Biochemist: The target is a DUF2087 domain-containing protein from Actinomycetes.

Target sequence, possibly a single domain: MTSDKDFKKLVRARMLQTGENYTTARAALRADSAAAAAFWDKTVATFLRDDRLPHLPAKRRARVVVLIELLDLFNPGVVYSEREVSQLLAQVHDDFASLRRELVDYGLLQRADGHYQVAAQFPTPGPAVAPEIPRGAAQRFTEVTRG

Starting minibinder: MRFKYSKEDEELYFELYDIFSDIVIEAYLKGKFGDDREEFYKLKEKLAKEFVDFLDEFLKSRR

Folding the sequences together gives this model.
Amino acid sequence: MTSDKDFKKLVRARMLQTGENYTTARAALRADSAAAAAFWDKTVATFLRDDRLPHLPAKRRARVVVLIELLDLFNPGVVYSEREVSQLLAQVHDDFASLRRELVDYGLLQRADGHYQVAAQFPTPGPAVAPEIPRGAAQRFTEVTRG
Amino acid sequence: MRFKYSKEDEELYFELYDIFSDIVIEAYLKGKFGDDREEFYKLKEKLAKEFVDFLDEFLKSRR
Repeated sequence: MTSDKDFKKLVRARMLQTGENYTTARAALRADSAAAAAFWDKTVATFLRDDRLPHLPAKRRARVVVLIELLDLFNPGVVYSEREVSQLLAQVHDDFASLRRELVDYGLLQRADGHYQVAAQFPTPGPAVAPEIPRGAAQRFTEVTRG
Repeated sequence: MRFKYSKEDEELYFELYDIFSDIVIEAYLKGKFGDDREEFYKLKEKLAKEFVDFLDEFLKSRR
């Protein structure tokens, strides 16, 4: 979970939004956090096997999980050529070109003039995509890309 | 790494794969694989395995 100061801010924000008292809002946030962690762990265990990704998840929530975990292949702040990205992705998945496109489409890699780098911040999802983003994605993105 | 060829063969591998991938995507966009995106990606993964196996054999035969 986030730092104690950050967690208390989330509890207070929930109280204002819902009208819950502190104890109720805190319990709900802890349950939500536990459920999100369980989903994340189950997805990783299902799709990332022996340091490989045999199949890209078809469902978007699961797909975002594995795409974020794959950012561990990259060093933040390093600019990669398309070939270098492909070489890294081919180590884990046969269809590295589709995987490369997905990482760019979700804004996890930034592409300009044939060069790639890890996004500086977790991209803000648009309204159509936001419901499909797994809880804790922004936090996990920060953890994986901290280096 | 899956790929163990010379630098030149590795470069050819990635170039040929990218051309293959672009062709398959183009065919999908023209409706040649139906309109179910999830089924298309499953099919493309199968095609990718077949093409990678072909590339491995092709590059071996050049030596």

Structural biologist: Every structure and outcome here is computed, not measured in an assay.

Biochemist: What does I25Y do in the binder's first helix?

Structural biologist: Predicted binding is much stronger, and this mutant becomes the current lead. Ile25 only grazes the target's Arg101, whereas Tyr25 rests against it. The ring probably offers a broader surface for arginine's flat, charged end.

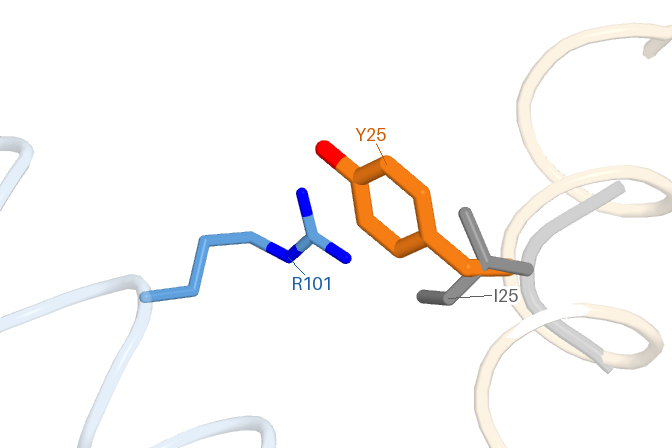
I25Y beside target Arg101, with the old side chain gray, the new one orange and target residues blue. Only one of the repeated predictions is pictured each time, with dashes for its possible hydrogen bonds; the text follows the consensus of the predictions, so the two can differ.

Biochemist: And Y25W at the same position?

Structural biologist: The modelled interface deteriorates sharply. Tyr25 lies against target Arg101, but with tryptophan the binder has no reliable placement. The larger ring may not fit.

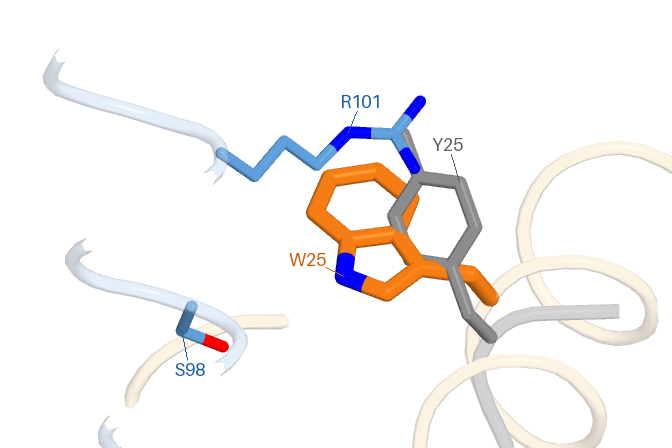
Y25W with target Ser98 and Arg101.

Biochemist: What about Y25F together with E38L in the second helix?

Structural biologist: That mutant is predicted to bind far more weakly. Its position on the target is uncertain, so new contacts cannot be read. Losing the hydroxyl of the tyrosine beside target Arg101 could matter, as could losing the charge of binder Glu38.

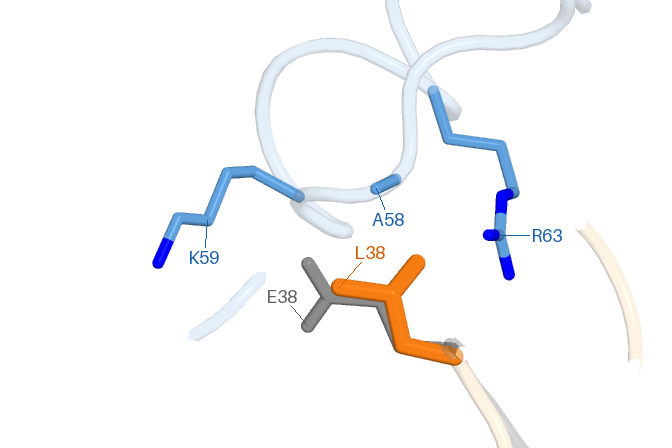
E38L, overlaid on the earlier pose, with target Ala58, Lys59 and Arg63.

Biochemist: How does E11Y fare in the first helix?

Structural biologist: It is expected to reduce affinity greatly. Glu11 forms a salt bridge with target Arg83, which neutral tyrosine cannot reproduce, and no convincing complex emerges.

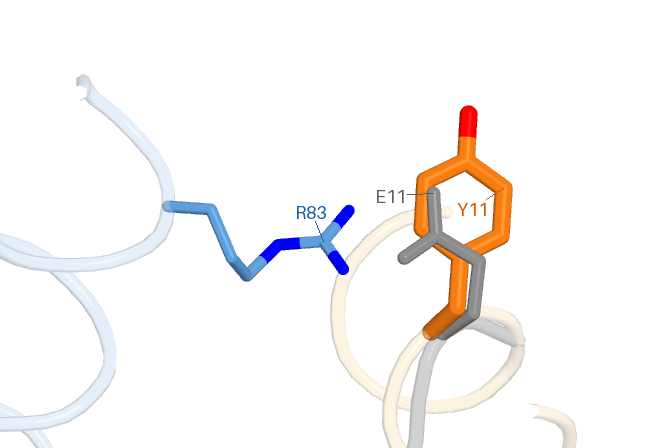
E11Y, overlaid on the earlier pose, with target Arg83.

Biochemist: And K44Y in the second helix?

Structural biologist: Predicted binding is much weaker. Lys44 lies against target Asp95, pairs with its charge and hydrogen-bonds to target Ser98. The mutant's placement is unclear, but a bulky, neutral ring seems a poor substitute at this polar site.

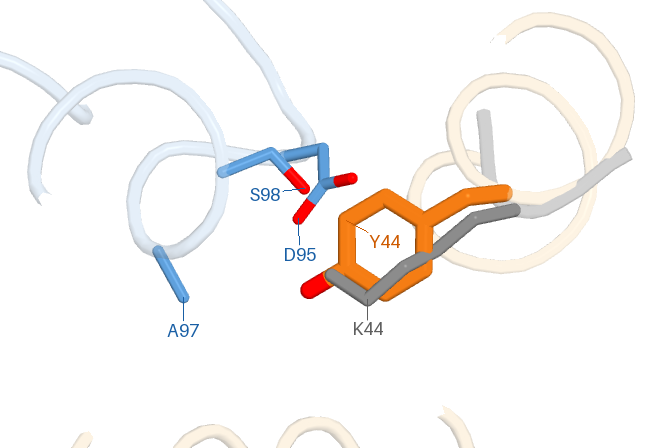
K44Y, overlaid on the earlier pose, with target Asp95, Ala97 and Ser98.

Biochemist: What happens with E11H?

Structural biologist: The modelled interface deteriorates badly, leaving no dependable arrangement. Histidine, like tyrosine, lacks the negative charge that pairs with target Arg83. Together, the two mutants suggest that this salt bridge matters.

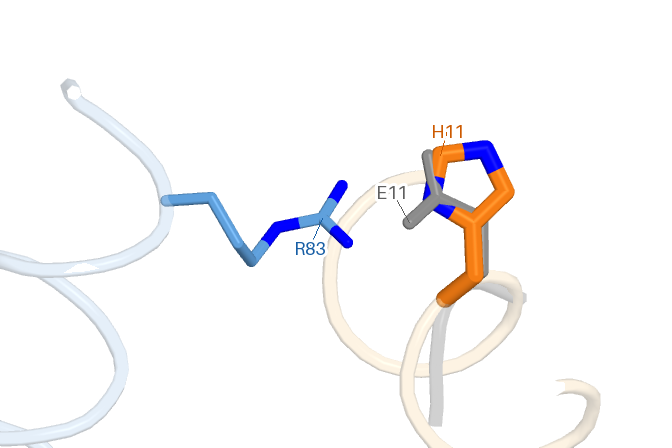
E11H, overlaid on the earlier pose, with target Arg83.

Biochemist: How about R37N with Y41L, both in the second helix?

Structural biologist: This pair is expected to reduce affinity substantially. In the current lead, Arg37 forms salt bridges with target Glu102 and Asp105, despite the nearby positive Arg63. Binder Tyr41 contacts Arg63 and Glu102 and hydrogen-bonds to the latter. The mutant loses both the charge and the phenol ring and cannot be placed reliably, so either mutation could be responsible.

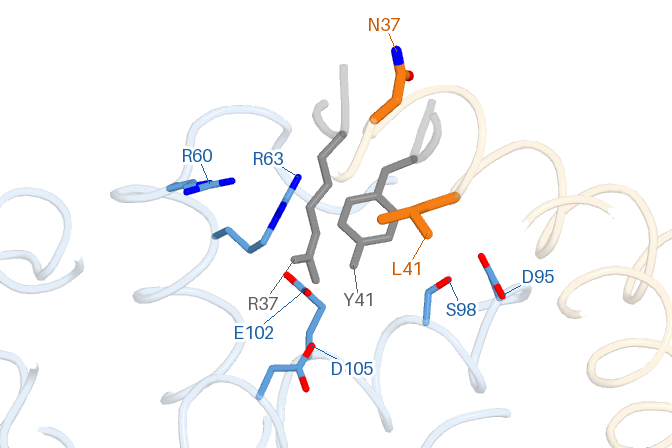
R37N and Y41L, overlaid on the earlier pose, with target residues including Arg60, Arg63, Glu102 and Asp105.

Biochemist: What do S21D and A48S do, one in each helix?

Structural biologist: Predicted binding is stronger, and both join Tyr25 in the current lead. Ser21 only brushes target Asp95 and Ala97, while Asp21 settles against Ala97 and forms a salt bridge with target Arg101. Ser48 keeps alanine's contact with Asp95.

There are possible costs: Asp21 is near the negative Asp95, binder Lys44 now sits near Arg101, and binder Glu45 loses contact with target His93. The new salt bridge plausibly outweighs these, though neither mutation is tested alone.

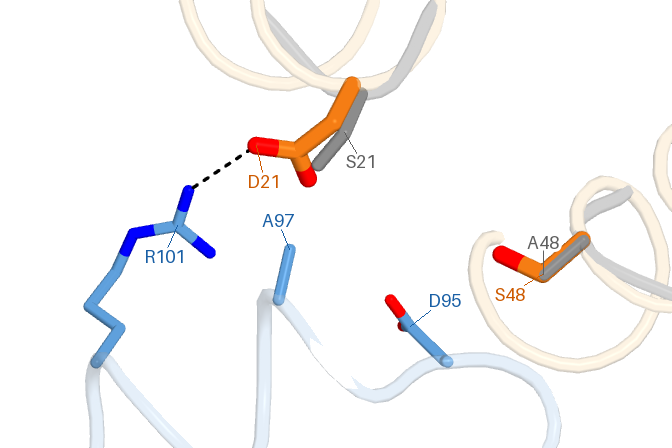
S21D and A48S with target Asp95, Ala97 and Arg101.

Biochemist: And E50K in the second helix?

Structural biologist: The mutant is predicted to bind much more weakly. Neither residue makes a lasting target contact, so there is no local explanation. Elsewhere, binder Met1 loses its backbone hydrogen bond to target Ala90, and binder Arg2 its salt bridge to target Asp94. The charge reversal may act indirectly.

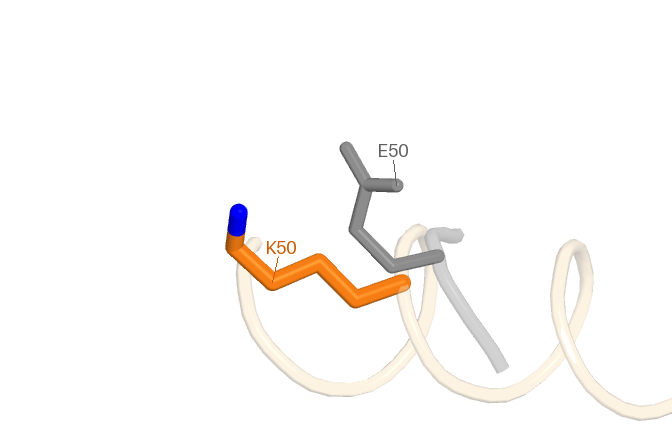
E50K, with no target residue close enough to draw.

Biochemist: What comes of D18M in the first helix with K49Y in the second?

Structural biologist: The modelled interface deteriorates. Asp18 sits near the like-charged target Glu82, and Met18 instead contacts target Phe96, which looks favorable. Binder position 49 hardly reaches target Asp94 either way, and binder Glu45 regains target His93. These contacts do not explain the decline.

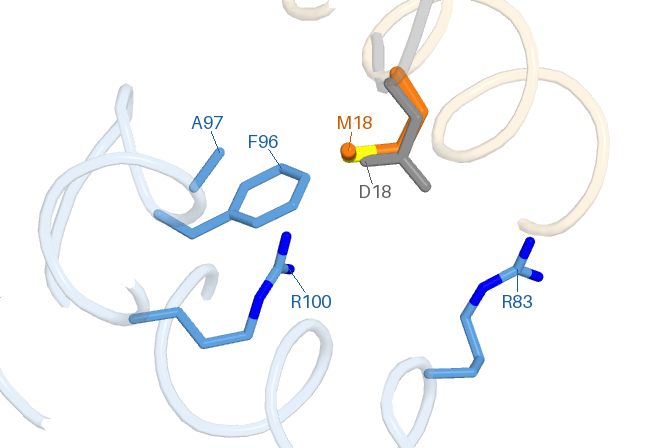
D18M with target Arg83, Phe96, Ala97 and Arg100.

Biochemist: And L29K in the first helix with K49S?

Structural biologist: The modelled interface improves, so both mutations enter the current lead. Position 29 has no persistent target contact before or after, and position 49 still only skims target Asp94. Binder Tyr41 and Lys42 gain contact with target Ala58, while Tyr41 stops resting on target Glu102. The second helix may settle differently, but neither mutation can be credited alone.

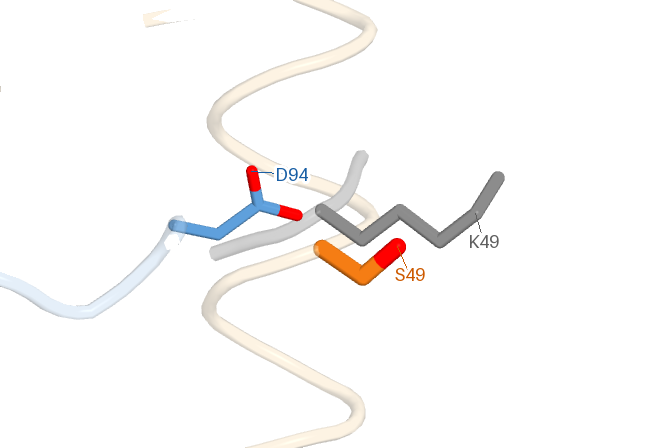
K49S with target Asp94.

Biochemist: What about M1L at the N-terminus, combined with S48N?

Structural biologist: Predicted binding is weaker. Leu1 keeps the backbone hydrogen bond to target Ala90, and Asn48, like serine, touches and hydrogen-bonds to target Asp95. Binder Tyr41 loses target Ala58, which might contribute, although binder Lys44 also escapes the like charge of target Arg101. The cause is unclear.

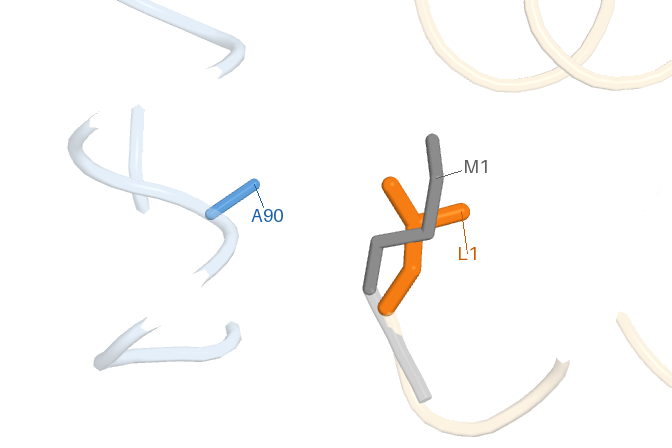
M1L with target Ala90.

Biochemist: How does F3Q fare in the N-terminal loop?

Structural biologist: Predicted binding is essentially unchanged, and the current lead keeps Phe3. Neither side chain consistently meets the target, which may explain the tolerance.

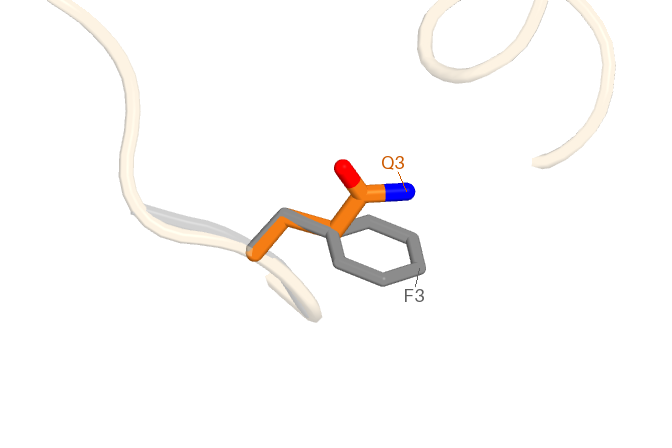
F3Q, with no target residue close enough to draw.

Biochemist: What does Y25R do?

Structural biologist: It is expected to reduce affinity. Arg25 still lies against target Arg101, but puts two positive charges together, a likely penalty. Binder Tyr17 also loses its packing against target Asp95 and Ala97. New hydrogen bonds from binder Tyr17 and Glu45 to the target backbone apparently do not compensate.

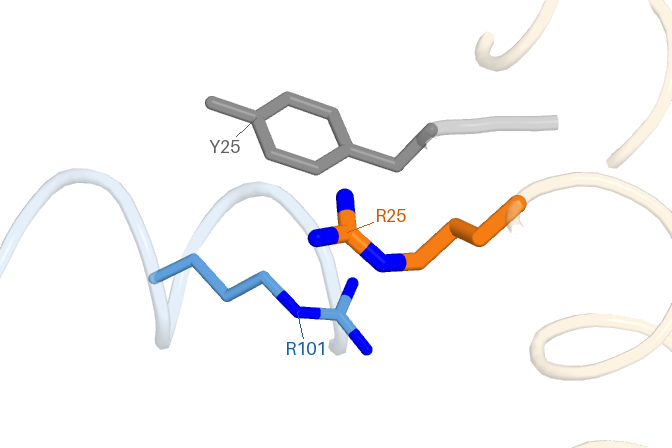
Y25R with target Arg101.

Biochemist: And M1R with G34E, in the loop between the helices?

Structural biologist: Predicted binding is far weaker. Met1's backbone hydrogen bond to target Ala90 disappears, and Arg1 merely grazes target Gln91. Position 34 has no stable target contact in either form. Binder Tyr17 loses packing against target Asp95 and Ala97, and binder Asp18 loses a salt bridge with target Arg100. These losses probably outweigh gains at binder Glu45 and Ser49, but cannot be assigned to one mutation.

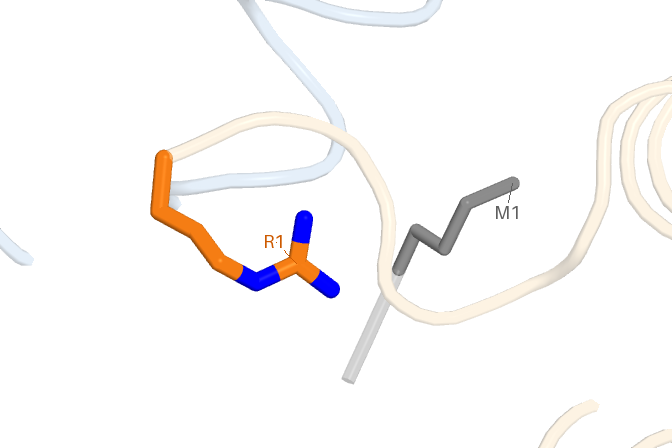
M1R, with the old binder overlaid on the new pose and no target residue close enough to draw.

Biochemist: What happens with D21E?

Structural biologist: The mutant is predicted to bind much more weakly. Glu21 retains aspartate's contacts, including the salt bridge to target Arg101. Yet binder Tyr17 again loses packing against target Asp95 and Ala97, even as binder Asp18 gains a salt bridge to target Arg83. Accommodating the extra methylene may shift the first helix.

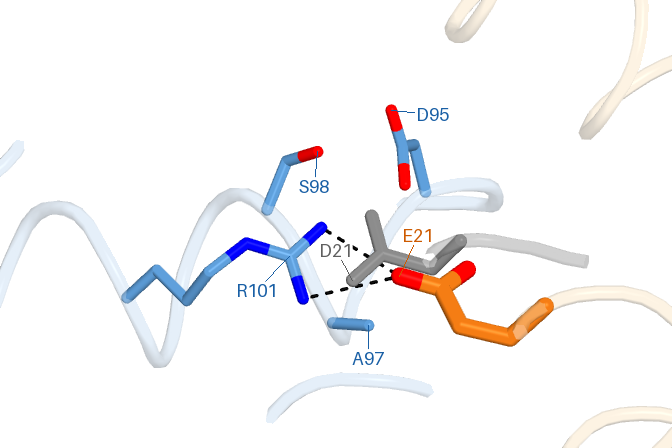
D21E with target Asp95, Ala97, Ser98 and Arg101.

Biochemist: Which design comes out best overall?

Structural biologist: The one carrying I25Y, S21D, A48S, L29K and K49S. It is predicted to bind much more tightly than the starting design, with a confidently modelled interface.

Its sequence is: MRFKYSKEDEELYFELYDIFDDIVYEAYKKGKFGDDREEFYKLKEKLSSEFVDFLDEFLKSRR

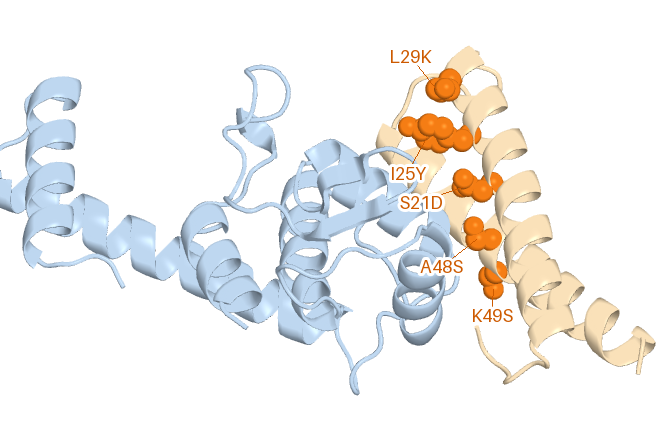
The final complex, with the target pale blue, the binder pale orange and side chains that differ from the start as orange spheres.

Biochemist: So what does this target want from a binder?

Structural biologist: The predictions favor aromatic and acidic side chains along the first helix. Binder Phe14 and Tyr17, neither of them mutated, cover the target around Phe96. Binder Glu11, Asp18 and Asp21 pair with target Arg83, Arg100 and Arg101, respectively. Tyrosine is the best residue tried at position 25, against that same Arg101.

On the second helix, they favor positive Lys44 and small Ser48 at target Asp95. Binder Arg37 and Glu38 pair with target Glu132 and Lys59 in the final model, and binder Tyr41 lies against target Ala58, Arg60 and Arg63. Apart from Lys44, the evidence for these positions comes from combined mutations. The binder's N-terminus adds contacts with target Ala90 and Asp94.

The predictions argue against removing the charge at binder position 11 or 44, lengthening Asp21, placing tryptophan or arginine at position 25, or reversing the charge of Glu50, even though it makes no lasting contact with the target.